# A nanobody against a BrnT family toxin

A valine on one of the target's strands offers a binder two things: a hydrophobic side chain to lean on and a backbone to hydrogen-bond with. The target is a BrnT family toxin from Methylobacterium terrae, and the binder is a nanobody. All structures and outcomes here come from computation, not from measurement.

Target: MGENETTEWADLKNARNVEQRGIDFADLADAFDGRFALVAEDSRQPYGERRFNMLVELGGVLLSITFTPRPPRNRIISARLASRKERRTYHARQQSS

Starting nanobody: EVQLQASGGGLVQAGGSLRLSCAASGRISDRYVTAWFRQAPGKEREFVTAIIRFANLASYTDSVKGRFTISRDNAKNTVYLEMNSLKPEDTAVYYCATRPFGPWEDYAVIPDYEYWGQGTQVTVSS

Backbone model:
Amino acid sequence: MGENETTEWADLKNARNVEQRGIDFADLADAFDGRFALVAEDSRQPYGERRFNMLVELGGVLLSITFTPRPPRNRIISARLASRKERRTYHARQQSS
Amino acid sequence: EVQLQASGGGLVQAGGSLRLSCAASGRISDRYVTAWFRQAPGKEREFVTAIIRFANLASYTDSVKGRFTISRDNAKNTVYLEMNSLKPEDTAVYYCATRPFGPWEDYAVIPDYEYWGQGTQVTVSS
């Protein structure tokens, strides 16, 4: 298990995410620093736990992060670049606020 | 029906700290979001922070990020706002409010809030 003050993760899942997408969970702590983000609950499958998708901008890049609450931290399950549809949703909401 | 009670305001010197409380008198679903808004004299009410407890997330307006912390005590059905490093521009009446959680929602949108507490005055002297 990797961790920092706000996040944790399974090392095997992080290694796969780095290999497949070039995104290291260790670099994502600032996604949970209270910045503007859009969130939806992911109930598409019976995961046995609550899962959420978050759209959040880090370093000028919009990410889609899947996580599950594990207070005081959030466990990162996967992270990828936001899809075109997700980017449109995010920017529409950000401009209206 | 839910009634909200905000308390904890007061007069404090710049650089000081205060903790506000928002207590609920009825059952609040874990699917509700609780937020703090504030209104300075002559200004419109503005978003300060929100907590989505069941997602273990909080968000903050830029001017308070790093200085304010929102939290919830499940046992007491109470949301707190810890305010540190207070500045004169933080002077305002602070209101807590609650609304249902929804997918991809912006929690700074005032008309979406169903229940509002009475305000508590925070005054920060220079």

Numbering is sequential along each chain, not by an antibody scheme. The valine is target V39, touched by binder L57 in CDR2 and by F101 and W104 in CDR3. Each mutant is built from and compared with the reference, the best design so far. Substitutions are always in the binder.

## The loops around target V39

What is the predicted binding outcome of L57F, S59N, F101L and P103A?

Result: Greatly impaired binding. The ring at 57 gains target A37 but loses F32 and F67, while L101 and A103 give up close contact with target A40. Poorer hydrophobic fit is a plausible cause.

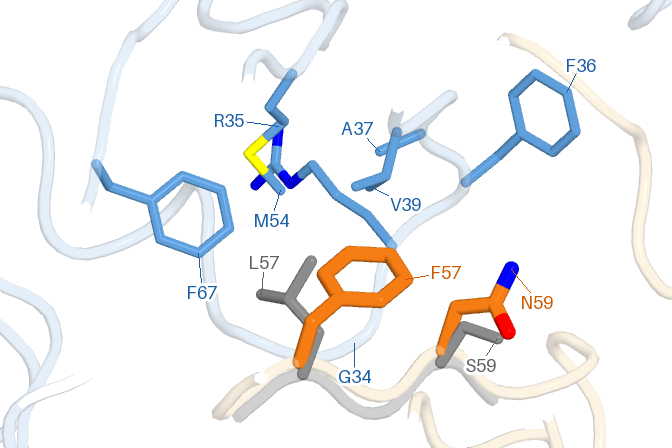
L57F and S59N near target G34, V39 and F67, with old side chains gray, new ones orange and target residues blue. Here and below, any dashes link polar atoms that lie close in one sampled model; a bond that most other predictions lack is treated as absent in the text.

Is binding predicted to be tighter or looser after A55W, N56Y, P103V and W104L?

Result: Much looser. No reliable binding pose emerges. Binder N56 had hydrogen-bonded to target R73 and N74, and W104 had lain against L38, V39, A40, L55 and T89, so both loops may lose a foothold.

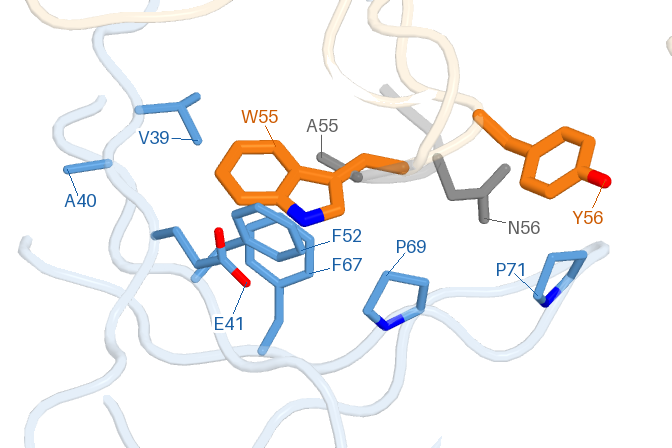
N56Y and A55W, laid onto the earlier pose, near target F52, F67 and P69.

Would N56T, P103F and D106S make a stronger or weaker candidate?

Result: Much weaker, the prediction suggests. The complex cannot be placed with confidence. Threonine is polar but branched and shorter than asparagine, and may not reach target R73 and N74.

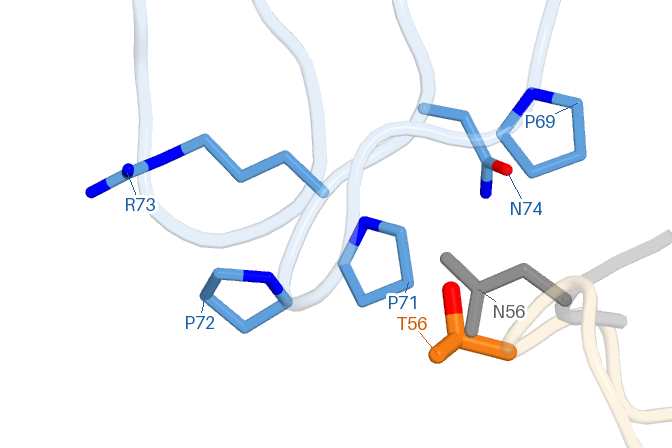
N56T near target P69, R73 and N74.

Do F54S, F101P and E105Y improve predicted binding?

Result: No, they make it far worse. Binder S54 only grazes target R50 and F52, P101 leaves the surface, and the salt bridge from 105 to target R93 disappears. Y105 takes over W104's backbone bond to target V39, suggesting that CDR3 has shifted.

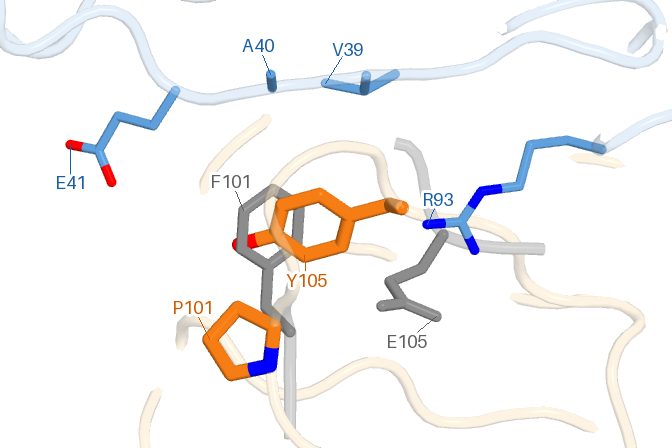
E105Y and F101P near target V39, A40 and R93.

## Between the target's strands and helix

What do L57I, W104Y and D106N do to predicted binding?

Result: They improve it. Binder Y104 keeps most of tryptophan's contacts and adds a hydrogen bond to target N53, which suits a ring tipped with a hydroxyl. N106 settles against target F36 and bonds to the R93 backbone, while I57 retains target F32, V39 and F67. The credit cannot be divided, and all three enter the new reference.

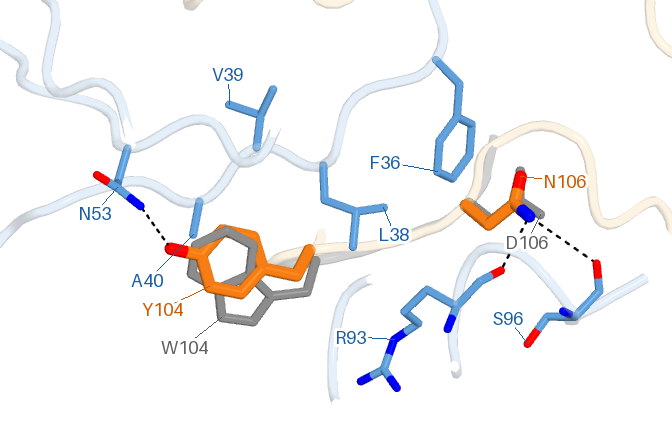
W104Y and D106N near target F36, N53 and R93.

Tighter or looser predicted binding after A55T, N56G, Y104W and V109P?

Result: Far looser, with no dependable pose. Tryptophan fitted at 104 in the starting design, so suspicion falls more on the other changes, including glycine's removal of the amide that bonded to target N74.

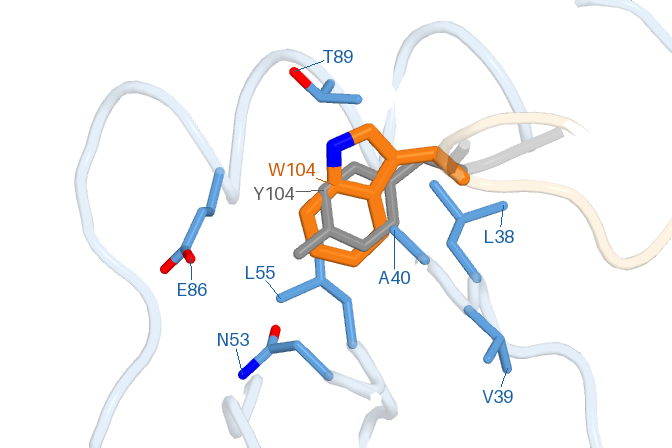
Y104W near target L38, N53 and T89.

## CDR2 and the surface around target F52

Is the F54V, A58P, R99G mutant predicted to be a stronger or weaker candidate?

Result: Far weaker. Binder V54 still meets target R50 and F52, but N56 loses target P69 and some hydrogen bonds. R99 had no lasting target contact, so any effect of replacing it is probably indirect.

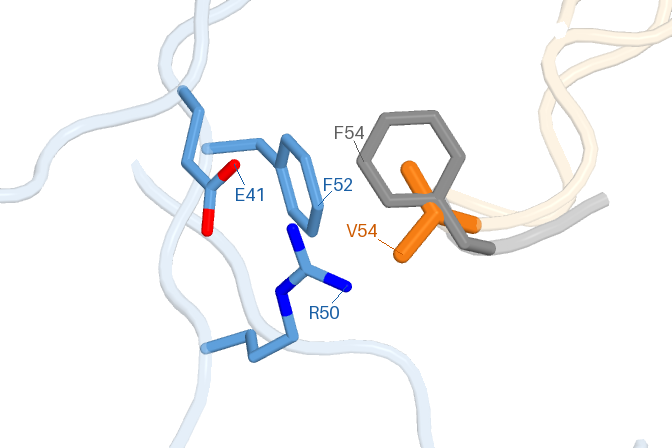
F54V near target E41, R50 and F52.

Do F54W, I57L and V109H improve modelled binding?

Result: No, it becomes much worse. Binder W54 keeps the same partners, L57 loses target F67, and H109 remains peripheral. These small differences do not explain so large a drop.

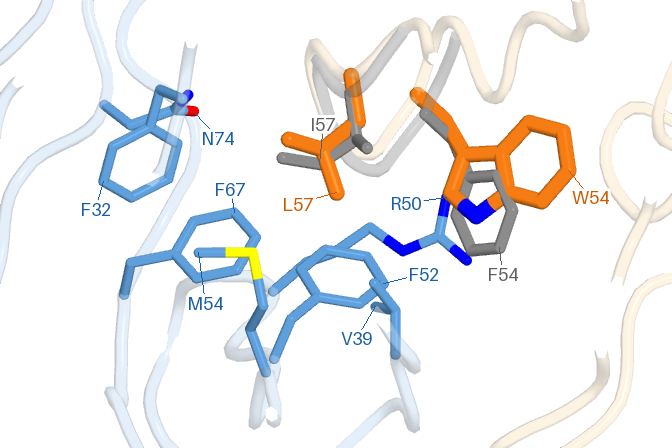
I57L and F54W near target F32, F52 and F67.

How does predicted binding respond to F54H, N56Y, G102E and P103F?

Result: It is impaired. Binder H54 gains a hydrogen bond to target E41, but Y56 rests on P69 and P71 without asparagine's bonds to R73 and N74. Binder I57 also slips off target V39. The losses seem to outweigh the gain.

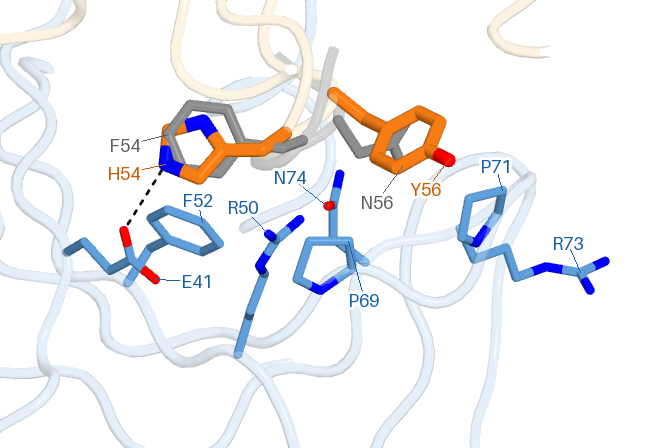
N56Y and F54H near target E41, P69 and N74.

Should we expect tighter or looser binding after F54L, S59D, F101H and V109L?

Result: Much looser, and the pose is uncertain. Histidine is more polar than the phenylalanine that covered target V39 and A40, which may contribute.

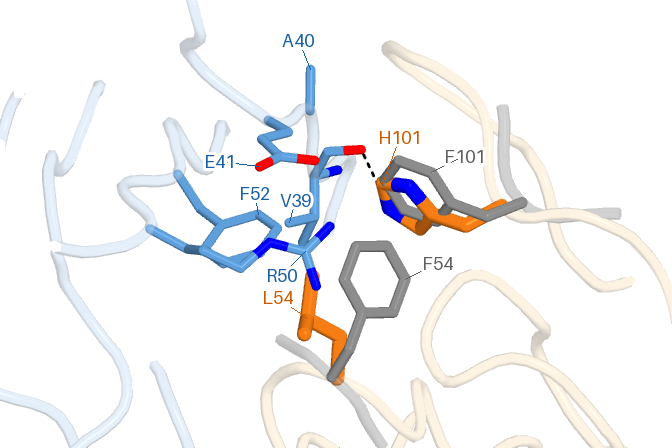
F54L and F101H near target V39, A40 and F52.

Would F54V, A58P and E114A give a stronger or weaker candidate?

Result: Neither; it is predicted to be about equivalent. Binder V54 keeps its partners and F101 gains target F52. N56 loses the same contacts as in the F54V, A58P, R99G mutant, so those losses hardly explain that earlier drop. R99G is the likelier cause, perhaps through loop shape, unless E114A compensates here.

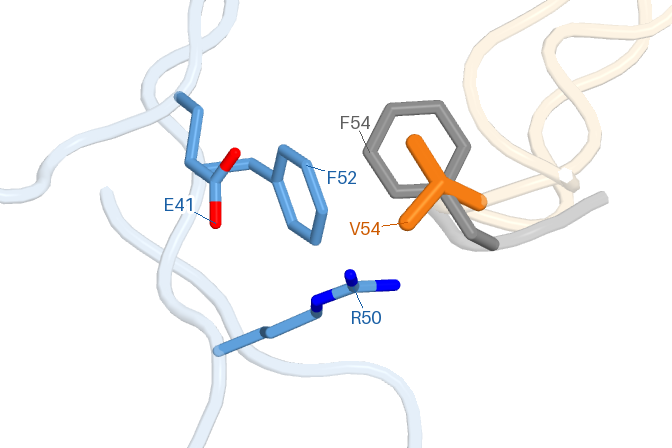
F54V beside target R50 and F52.

## The polar contacts at target N53 and N74

Do I52N, N56S and Y104G improve predicted binding?

Result: No, they make it far worse. No convincing complex forms. Glycine removes the ring that lay between the target's strands and helix, and asparagine puts a polar group where binder I52 touched target V39.

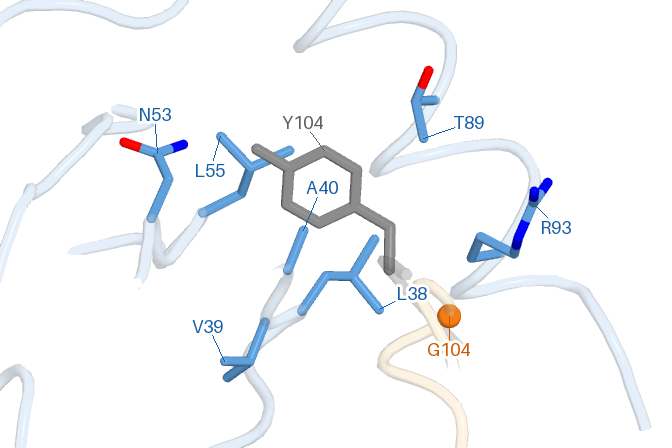
Y104G, laid onto the earlier pose, near target L38, N53 and T89.

What outcome is predicted for S59E, G102S, P103V and Y104E?

Result: Severely impaired binding. The binder finds no settled position. Glutamate at 104 would bring a charge against target L38 and L55, probably a poor exchange for an aromatic ring.

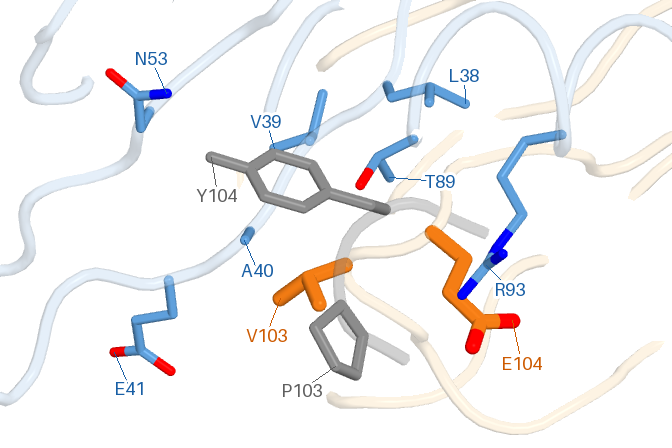
Y104E and P103V, laid onto the earlier pose, near target L38, A40 and N53.

Is the modelled binding tighter or looser with N56D, S59T and F101V?

Result: Far looser, again without a trustworthy pose. Aspartate has asparagine's shape but cannot donate side-chain hydrogen bonds near target R73 and N74. Valine at 101 also offers less cover for target V39 and A40, so either could matter.

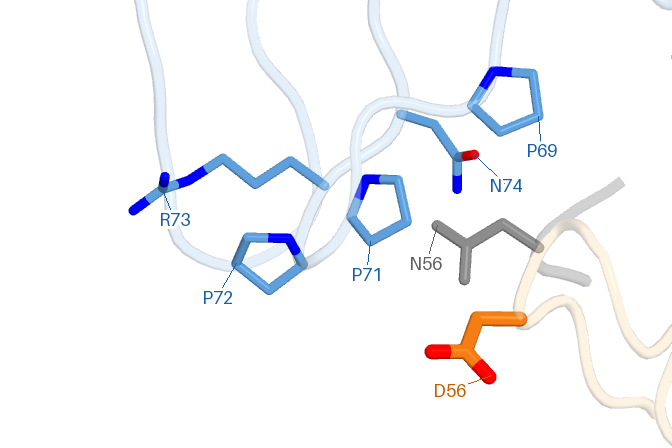
N56D near target P72, R73 and N74.

## The patch at target F52 and F67

Do A55L, P103L and V109A yield a stronger or weaker candidate?

Result: Much weaker, by prediction. Binder L55 reaches target F67 and P69, while neighbouring N56 loses P69 and some hydrogen bonds. Similar losses were tolerated earlier, so the contacts leave the drop unexplained.

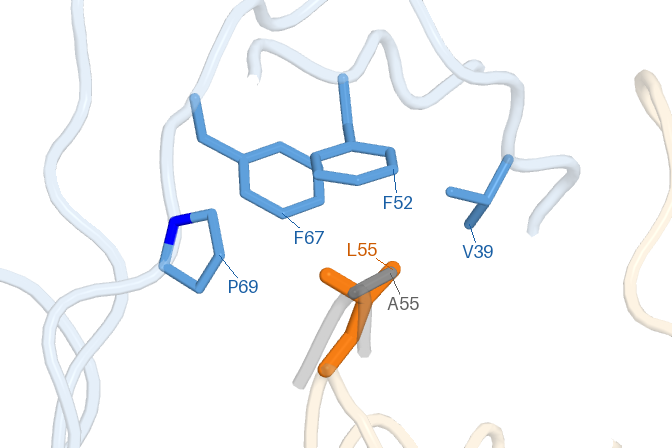
A55L near target F52, F67 and P69.

Do R53W, F54V, A55T and A58P improve predicted binding?

Result: Yes. Binder T55 lies against target F52 and F67, and its backbone bonds to N74. V54 keeps target F52, which F101 now touches too, while W53 makes no lasting contact. F54V and A58P were part of a neutral mutant, which points tentatively to A55T or R53W, although A55T also appeared in a much weaker one. All four are carried forward.

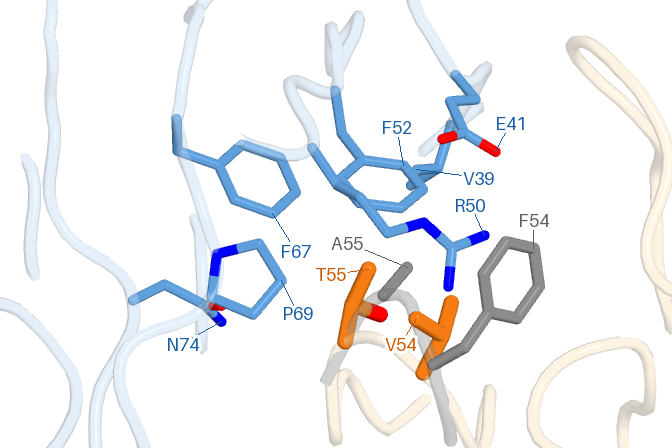
A55T and F54V near target F52, F67 and N74.

## The whole interface

The best design carries R53W, F54V, A55T, L57I, A58P, W104Y and D106N. It has a confidently modelled interface and is predicted to bind far better than the start.

Final nanobody: EVQLQASGGGLVQAGGSLRLSCAASGRISDRYVTAWFRQAPGKEREFVTAIIWVTNIPSYTDSVKGRFTISRDNAKNTVYLEMNSLKPEDTAVYYCATRPFGPYENYAVIPDYEYWGQGTQVTVSS

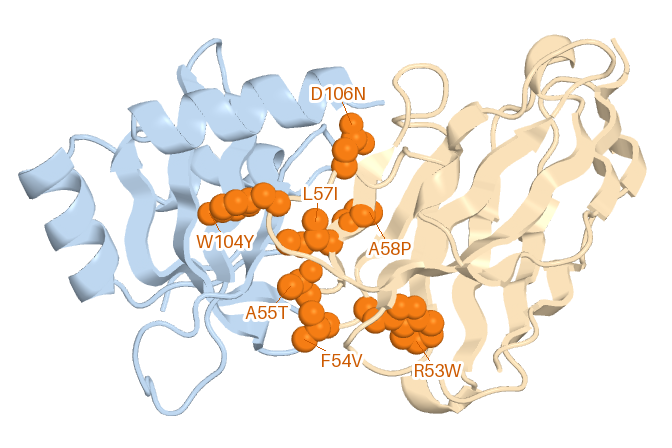
The final complex, with the target pale blue, the binder pale orange and side chains that differ from the start as orange spheres.

Because substitutions came in groups, preferences at single positions are inferences. In CDR3, the predictions favor an aromatic residue at binder 104, with tyrosine able to cover target L38 and L55 while bonding to N53. They also favor phenylalanine at 101 over target V39 and A40, and asparagine at 106 beside target F36 and R93.

In CDR2, they favor compact, branched side chains: I52 on target V39, V54 and T55 around target F52, and I57 against target F32 and F67. Framework Y60 and K65 hold the rim at target G34 and D33.

The predictions discourage small or charged residues at binder 104, glycine at 99, and replacing N56, S59, F101 or P103. Every mutant with one of those changes fared worse, though neither N56, S59 nor P103 is a prominent contact in the final complex.